Editing a minibinder against a Bacteroidales N-acetyltransferase domain protein

A glutamate on an exposed helix stands out at this site, meeting an arginine, a lysine and a phenylalanine from the starting design, an 84-residue helical minibinder. The target is an N-acetyltransferase domain-containing protein from Bacteroidales. Every structure and effect on binding below is a computed guess, presumably a sensible one, and none is measured.

Target: MIRQVELQDAKAITNIYNEYVLQSVATFDTEPVLEEEMRTRIAEISSRFPYFVYEENQEITGYCYAHTWKERSAYRYTLETTVYLSPGHTGKGIGMLLMKKLIGACRENGYRALIACITEGNEASNILHEKLGFKQVSHFKKVGLKFDRWLDVADYELLLTPTCD

Starting binder: GLNFEELGRLTFEEAVELAREAAREGDPELAARYLFRAYKRSENGSSESIRRVYQVEKAYRKGELSEEEALARLRAAMDELLRQ

That glutamate is target Glu19, paired with Arg37 and Lys40 of binder helix 3. Binder helix 1 reaches the target loop around Pro87, while helix 4 lies along target Thr30 to Glu37. Each mutant is built on and compared with the current lead, initially the starting design.

With E5R + R37Y, computed binding goes down sharply. Binder Glu5 gives up hydrogen bonds to target Thr90 and the Gly88 backbone, and tyrosine cannot keep Arg37's salt bridge to target Glu19. The mutant has no reliable placement, so neither edit can be singled out.

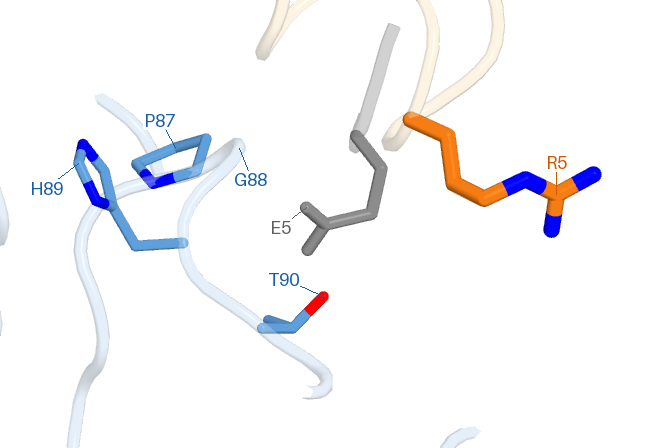
E5R overlaid on the earlier pose near target Pro87, Gly88 and Thr90, with the old side chain gray, the new one orange and target residues blue. The close-ups each come from a single predicted structure, whose polar contacts are dashed; a bond that most other predictions lack is treated as absent in the text.

F4I + G8D + R33E + Y54I sends computed binding far down. In the current lead, Phe4 nestles among target Glu19, Tyr20, Gln23, Ser24 and Pro87, and Tyr54 covers target Leu22, Glu31 and Pro32. Losing both rings is a plausible cause, though two added acids and an uncertain complex cloud the reading.

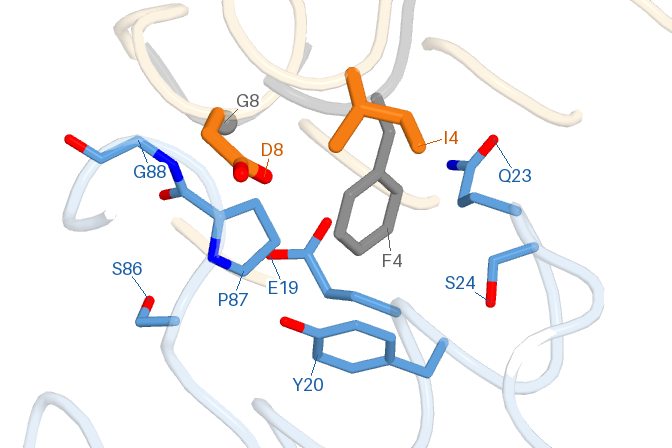
F4I and G8D overlaid on the earlier pose, near target Tyr20, Gln23, Pro87 and Gly88.

For F4H + E48D, computed binding drops steeply, with no dependable pose. Histidine is more polar than binder Phe4, and aspartate has less reach than binder Glu48, which rests on target Leu34. Either could spoil the packing.

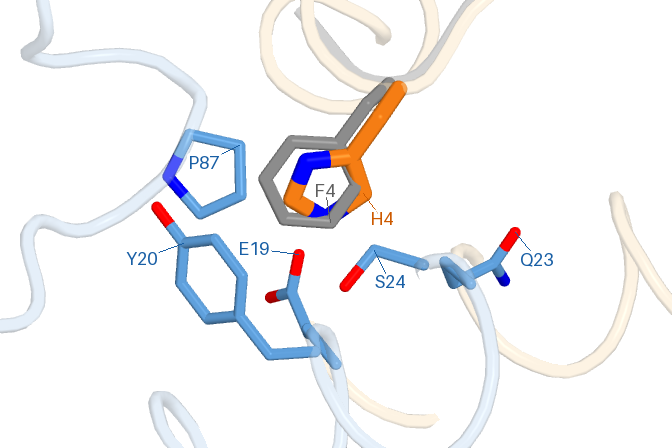
F4H among target Glu19, Tyr20, Gln23, Ser24 and Pro87.

G8S + R37N leaves computed binding about level, and the current lead stays. Binder Ser8 settles against target Pro87, but Asn37 only grazes target Glu19, and Glu5 loses some of its hold on the target loop. The salt bridge from position 37 looks dispensable, unless the serine compensates.

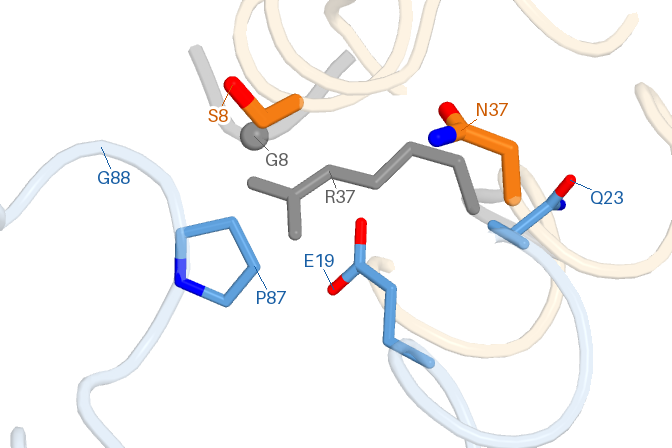
G8S and R37N with target Glu19, Gln23, Pro87 and Gly88.

With E5R + K40M, computed binding goes up sharply, making this the current lead. Binder Lys40 had a salt bridge to target Glu19 and a hydrogen bond to target Ser86; methionine instead lies across target Asn15, Asn18 and Glu19. The backbone of binder Glu43 also gains a hydrogen bond to target Lys11. Since Arg5 only brushes the target, methionine is the likelier contributor, perhaps covering the helix without the cost of burying a charge, but it is never tested alone.

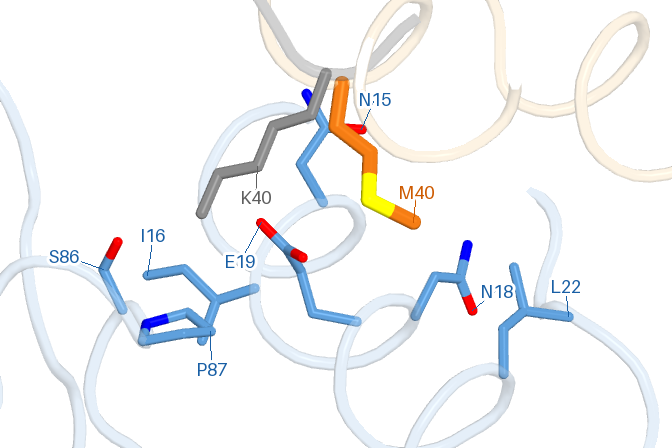
K40M beside target Asn15, Asn18, Glu19 and Ser86.

R37Y + E43P + I50V + M78L raises computed binding, and all four edits carry forward. Binder Tyr37 leans on target Glu19 and Gln23 and hydrogen-bonds to the glutamate, while binder Arg41 takes over the salt bridge. Pro43 and Val50 preserve contacts with target Lys11 and Pro32, respectively, and Leu78 makes no lasting contact. E5R and R37Y, so costly together earlier, now both sit in the current lead, so their effect seems to depend on the surrounding sequence.

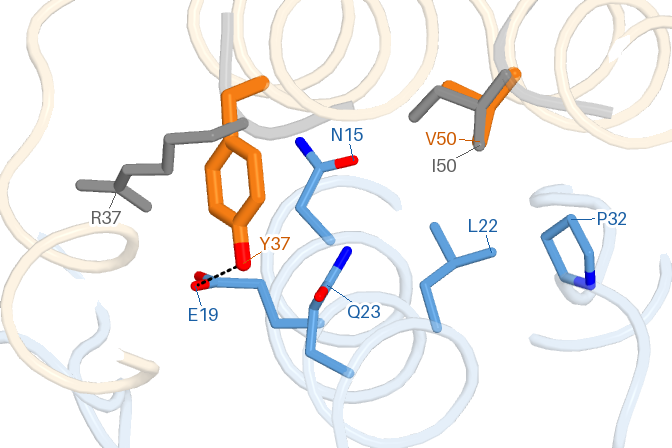
R37Y and I50V with target Glu19, Gln23 and Pro32.

A19F + F36P takes computed binding up and becomes the current lead. Binder Phe19, in helix 2, has no stable contact with the target, and Pro36 rests on target Leu22 as the phenylalanine did. Binder Arg33 gains a hydrogen bond to target Gln23, while Pro43 loses its bond to target Lys11. These contacts do not explain the gain, especially as proline usually strains a helix.

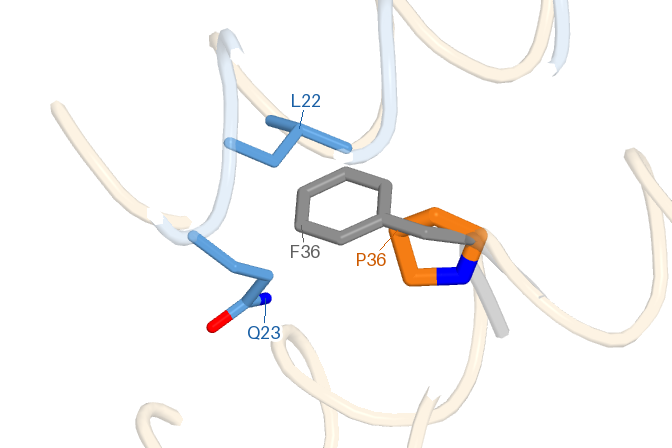
F36P beside target Leu22 and Gln23.

Under R5E + P36V + Y37R + Y54I, computed binding falls a long way. Binder Tyr54 spanned target Leu22, Glu31 and Pro32 and hydrogen-bonded to the Thr30 backbone; isoleucine, shorter and without a hydroxyl, keeps only Leu22. Binder Val36 hardly reaches that leucine. Arg37's restored salt bridge to target Glu19 apparently cannot offset the losses.

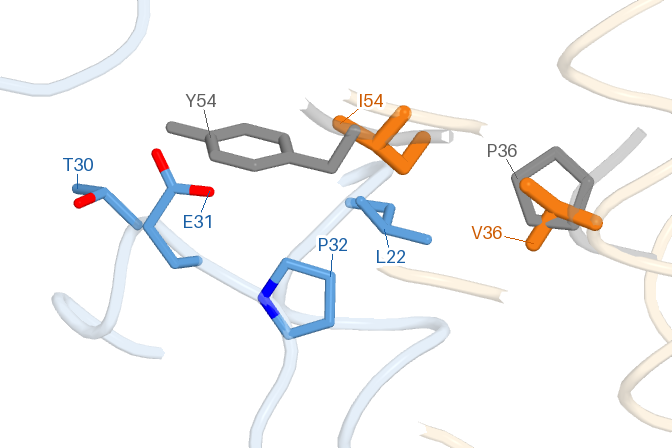
Y54I and P36V with target Leu22, Thr30, Glu31 and Pro32.

L7I + R33E + R41E + Y54H lowers computed binding greatly and leaves the pose unresolved. Binder Arg33 and Arg41 engaged target Gln23 and Glu19, so making both acidic probably brings repulsion from that glutamate. Changing binder Tyr54, and Leu7 against target Gln23, may add to the cost.

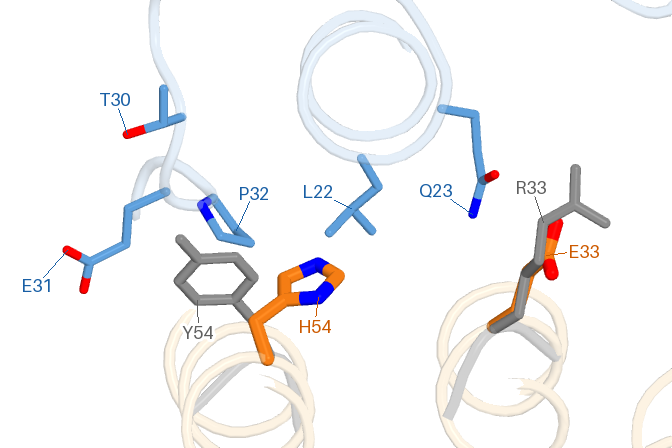
Y54H and R33E overlaid on the earlier pose, near target Leu22, Gln23, Thr30 and Pro32.

With G1M + P36V + R41W + Y54I, computed binding goes far down, and no trustworthy complex emerges. Binder Gly1 had no regular partner, so the likelier culprits are the loss of Tyr54's ring and of Arg41's charge opposite target Glu19.

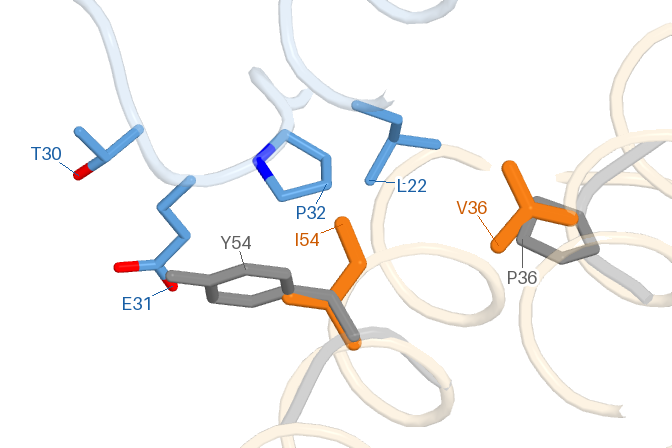
Y54I and P36V overlaid on the earlier pose, near target Leu22, Glu31 and Pro32.

R5E + S47L brings computed binding down heavily. Binder Ser47, early in helix 4, hydrogen-bonded to the backbone of target Glu35. Leucine adds contact with target Thr14 but lacks the hydroxyl, and that bond disappears. Position 5 also loses its hydrogen bond to target Thr90, so the blame may be shared.

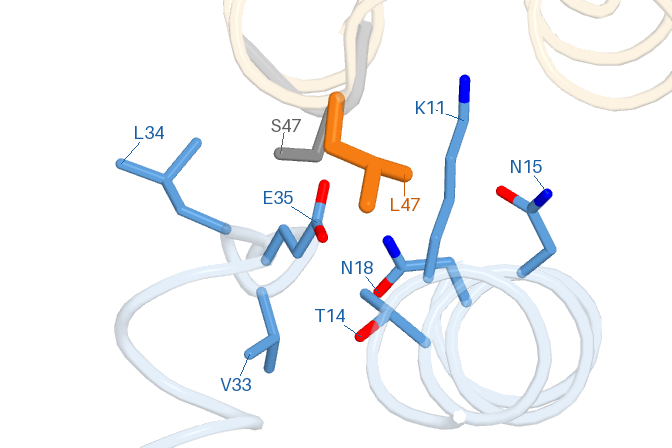
S47L among target Thr14, Leu34 and Glu35.

For R41K + P43E + S47I + Y54I, computed binding plunges. The placement is too uncertain to read new contacts. Lysine retains the charge at 41 and earlier leads carried Glu43, which points suspicion at the loss of binder Ser47 and Tyr54.

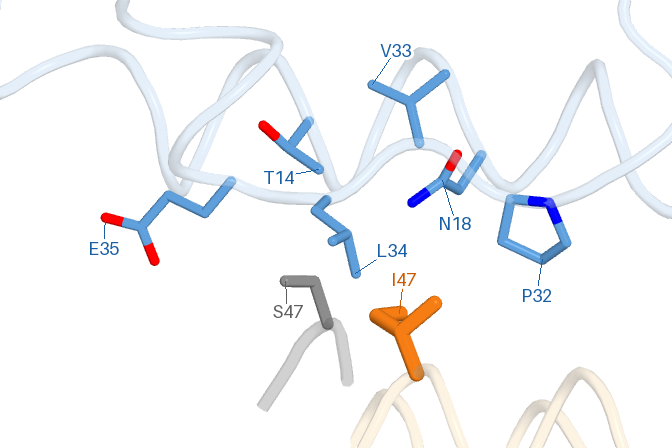
S47I near target Thr14, Asn18, Leu34 and Glu35.

R33D + Y37M + G45K + Y54E drives computed binding far down, without a credible pose. A glutamate replacing binder Tyr54 would sit beside target Glu31, a likely repulsion. Binder Gly45, whose backbone bonds to target Lys11, may also allow a loop shape that lysine resists.

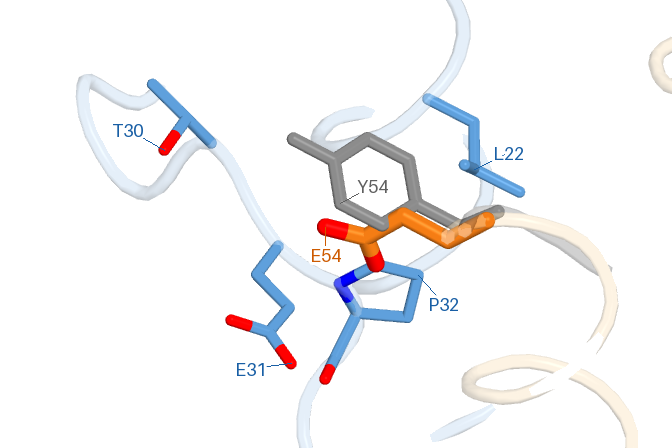
Y54E overlaid on the earlier pose, near target Leu22, Thr30, Glu31 and Pro32.

With S42K + S47I, computed binding goes down steeply. Binder Ser42 only skimmed target Lys11, so it had little contact to lose. Ile47 touches target Lys11, Thr14, Leu34 and Glu35 but, like leucine, forfeits the backbone hydrogen bond. Extra nonpolar contact seems a poor trade for a small, well-placed hydroxyl.

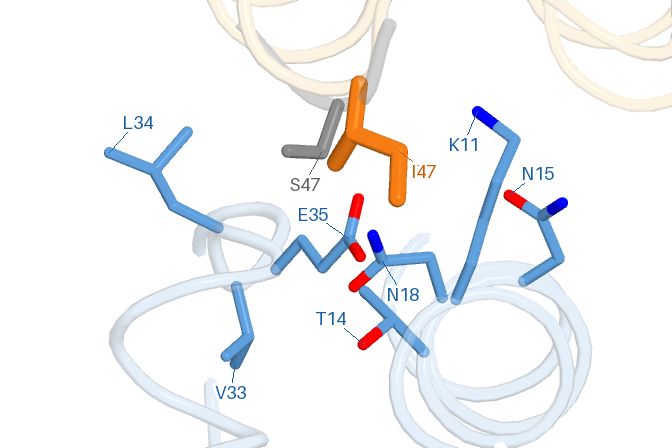
S47I among target Lys11, Thr14, Leu34 and Glu35.

R5K + E48M makes little difference to computed binding and is not kept. Binder Lys5 lacks arginine's hydrogen bond to target Thr90, and Met48 lies on target Leu34 as glutamate did. Neither that bond nor the charge at 48 looks essential, which strengthens the case against leucine in R5E + S47L.

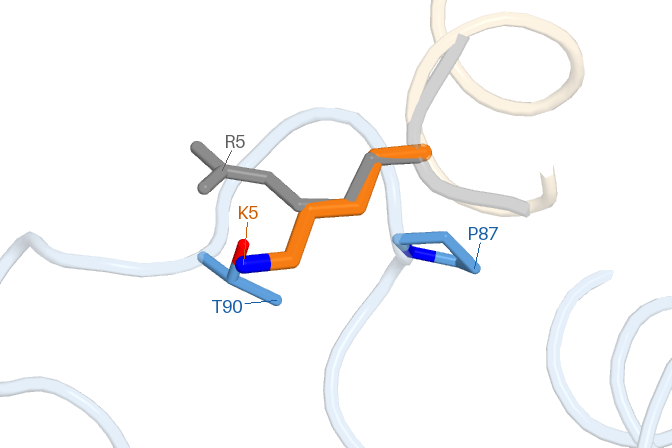
R5K beside target Pro87 and Thr90.

After R33A + Y37H, computed binding goes down. Binder Ala33 cannot reproduce arginine's hydrogen bond to target Gln23, although His37 still contacts target Glu19. Binder Met40 also loses its backbone bond to target Asn15, suggesting that helix 3 sits less well.

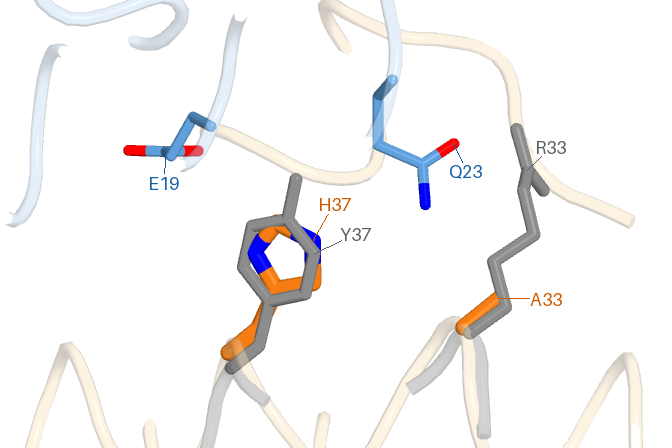
Y37H and R33A with target Glu19 and Gln23.

R5E + Y37R + V50L + Y54I cuts computed binding severely. Binder Glu5 and Arg37 recover their original polar contacts, and Leu50 and Ile54 both touch target Leu22 and Pro32. Position 54 nevertheless loses target Glu31 and the bond to Thr30, so aliphatic packing does not appear to replace the tyrosine.

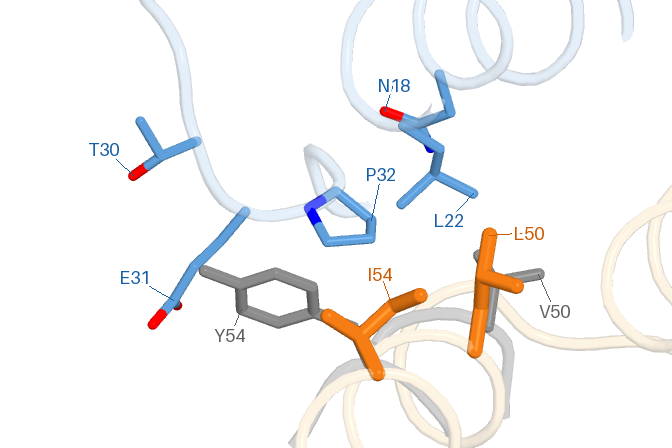
Y54I and V50L with target Leu22, Thr30, Glu31 and Pro32.

The best design overall is the lead reached with A19F + F36P. It carries E5R + A19F + F36P + R37Y + K40M + E43P + I50V + M78L, has a confidently modelled interface, and stands far above the start in computed binding.

Final binder: GLNFRELGRLTFEEAVELFREAAREGDPELAARYLPYAYMRSPNGSSESVRRVYQVEKAYRKGELSEEEALARLRAALDELLRQ

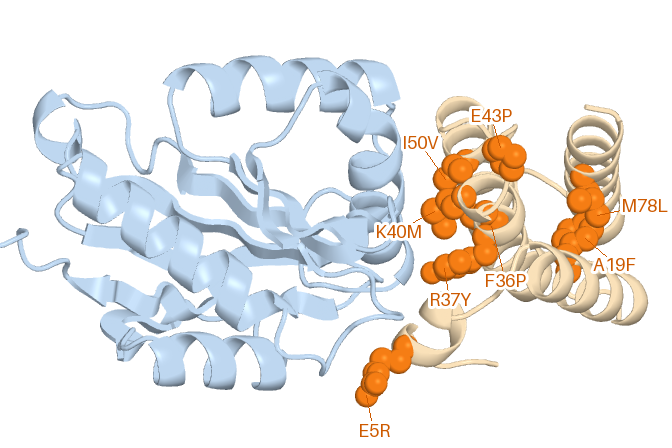
The whole final complex, with the target pale blue, the binder pale orange and side chains changed from the start as orange spheres.

The predictions favor a binder that pairs hydroxyls with the target's exposed backbone: Tyr54 to target Thr30, with its ring over Leu22 and Pro32, and the small Ser47 to target Glu35. Every mutant replacing either fares far worse, though always alongside other edits. The same holds for the aromatic binder Phe4, between target Tyr20 and Pro87.

Around target Glu19, they favor packing from binder Met40 and Tyr37, with Arg41 supplying the countercharge and Arg33 bonding to target Gln23. Binder positions 5 and 48 look more forgiving. Avoid acids at binder positions 33 and 41, bulky aliphatic side chains at 47, and anything smaller than the original rings at 4 and 54.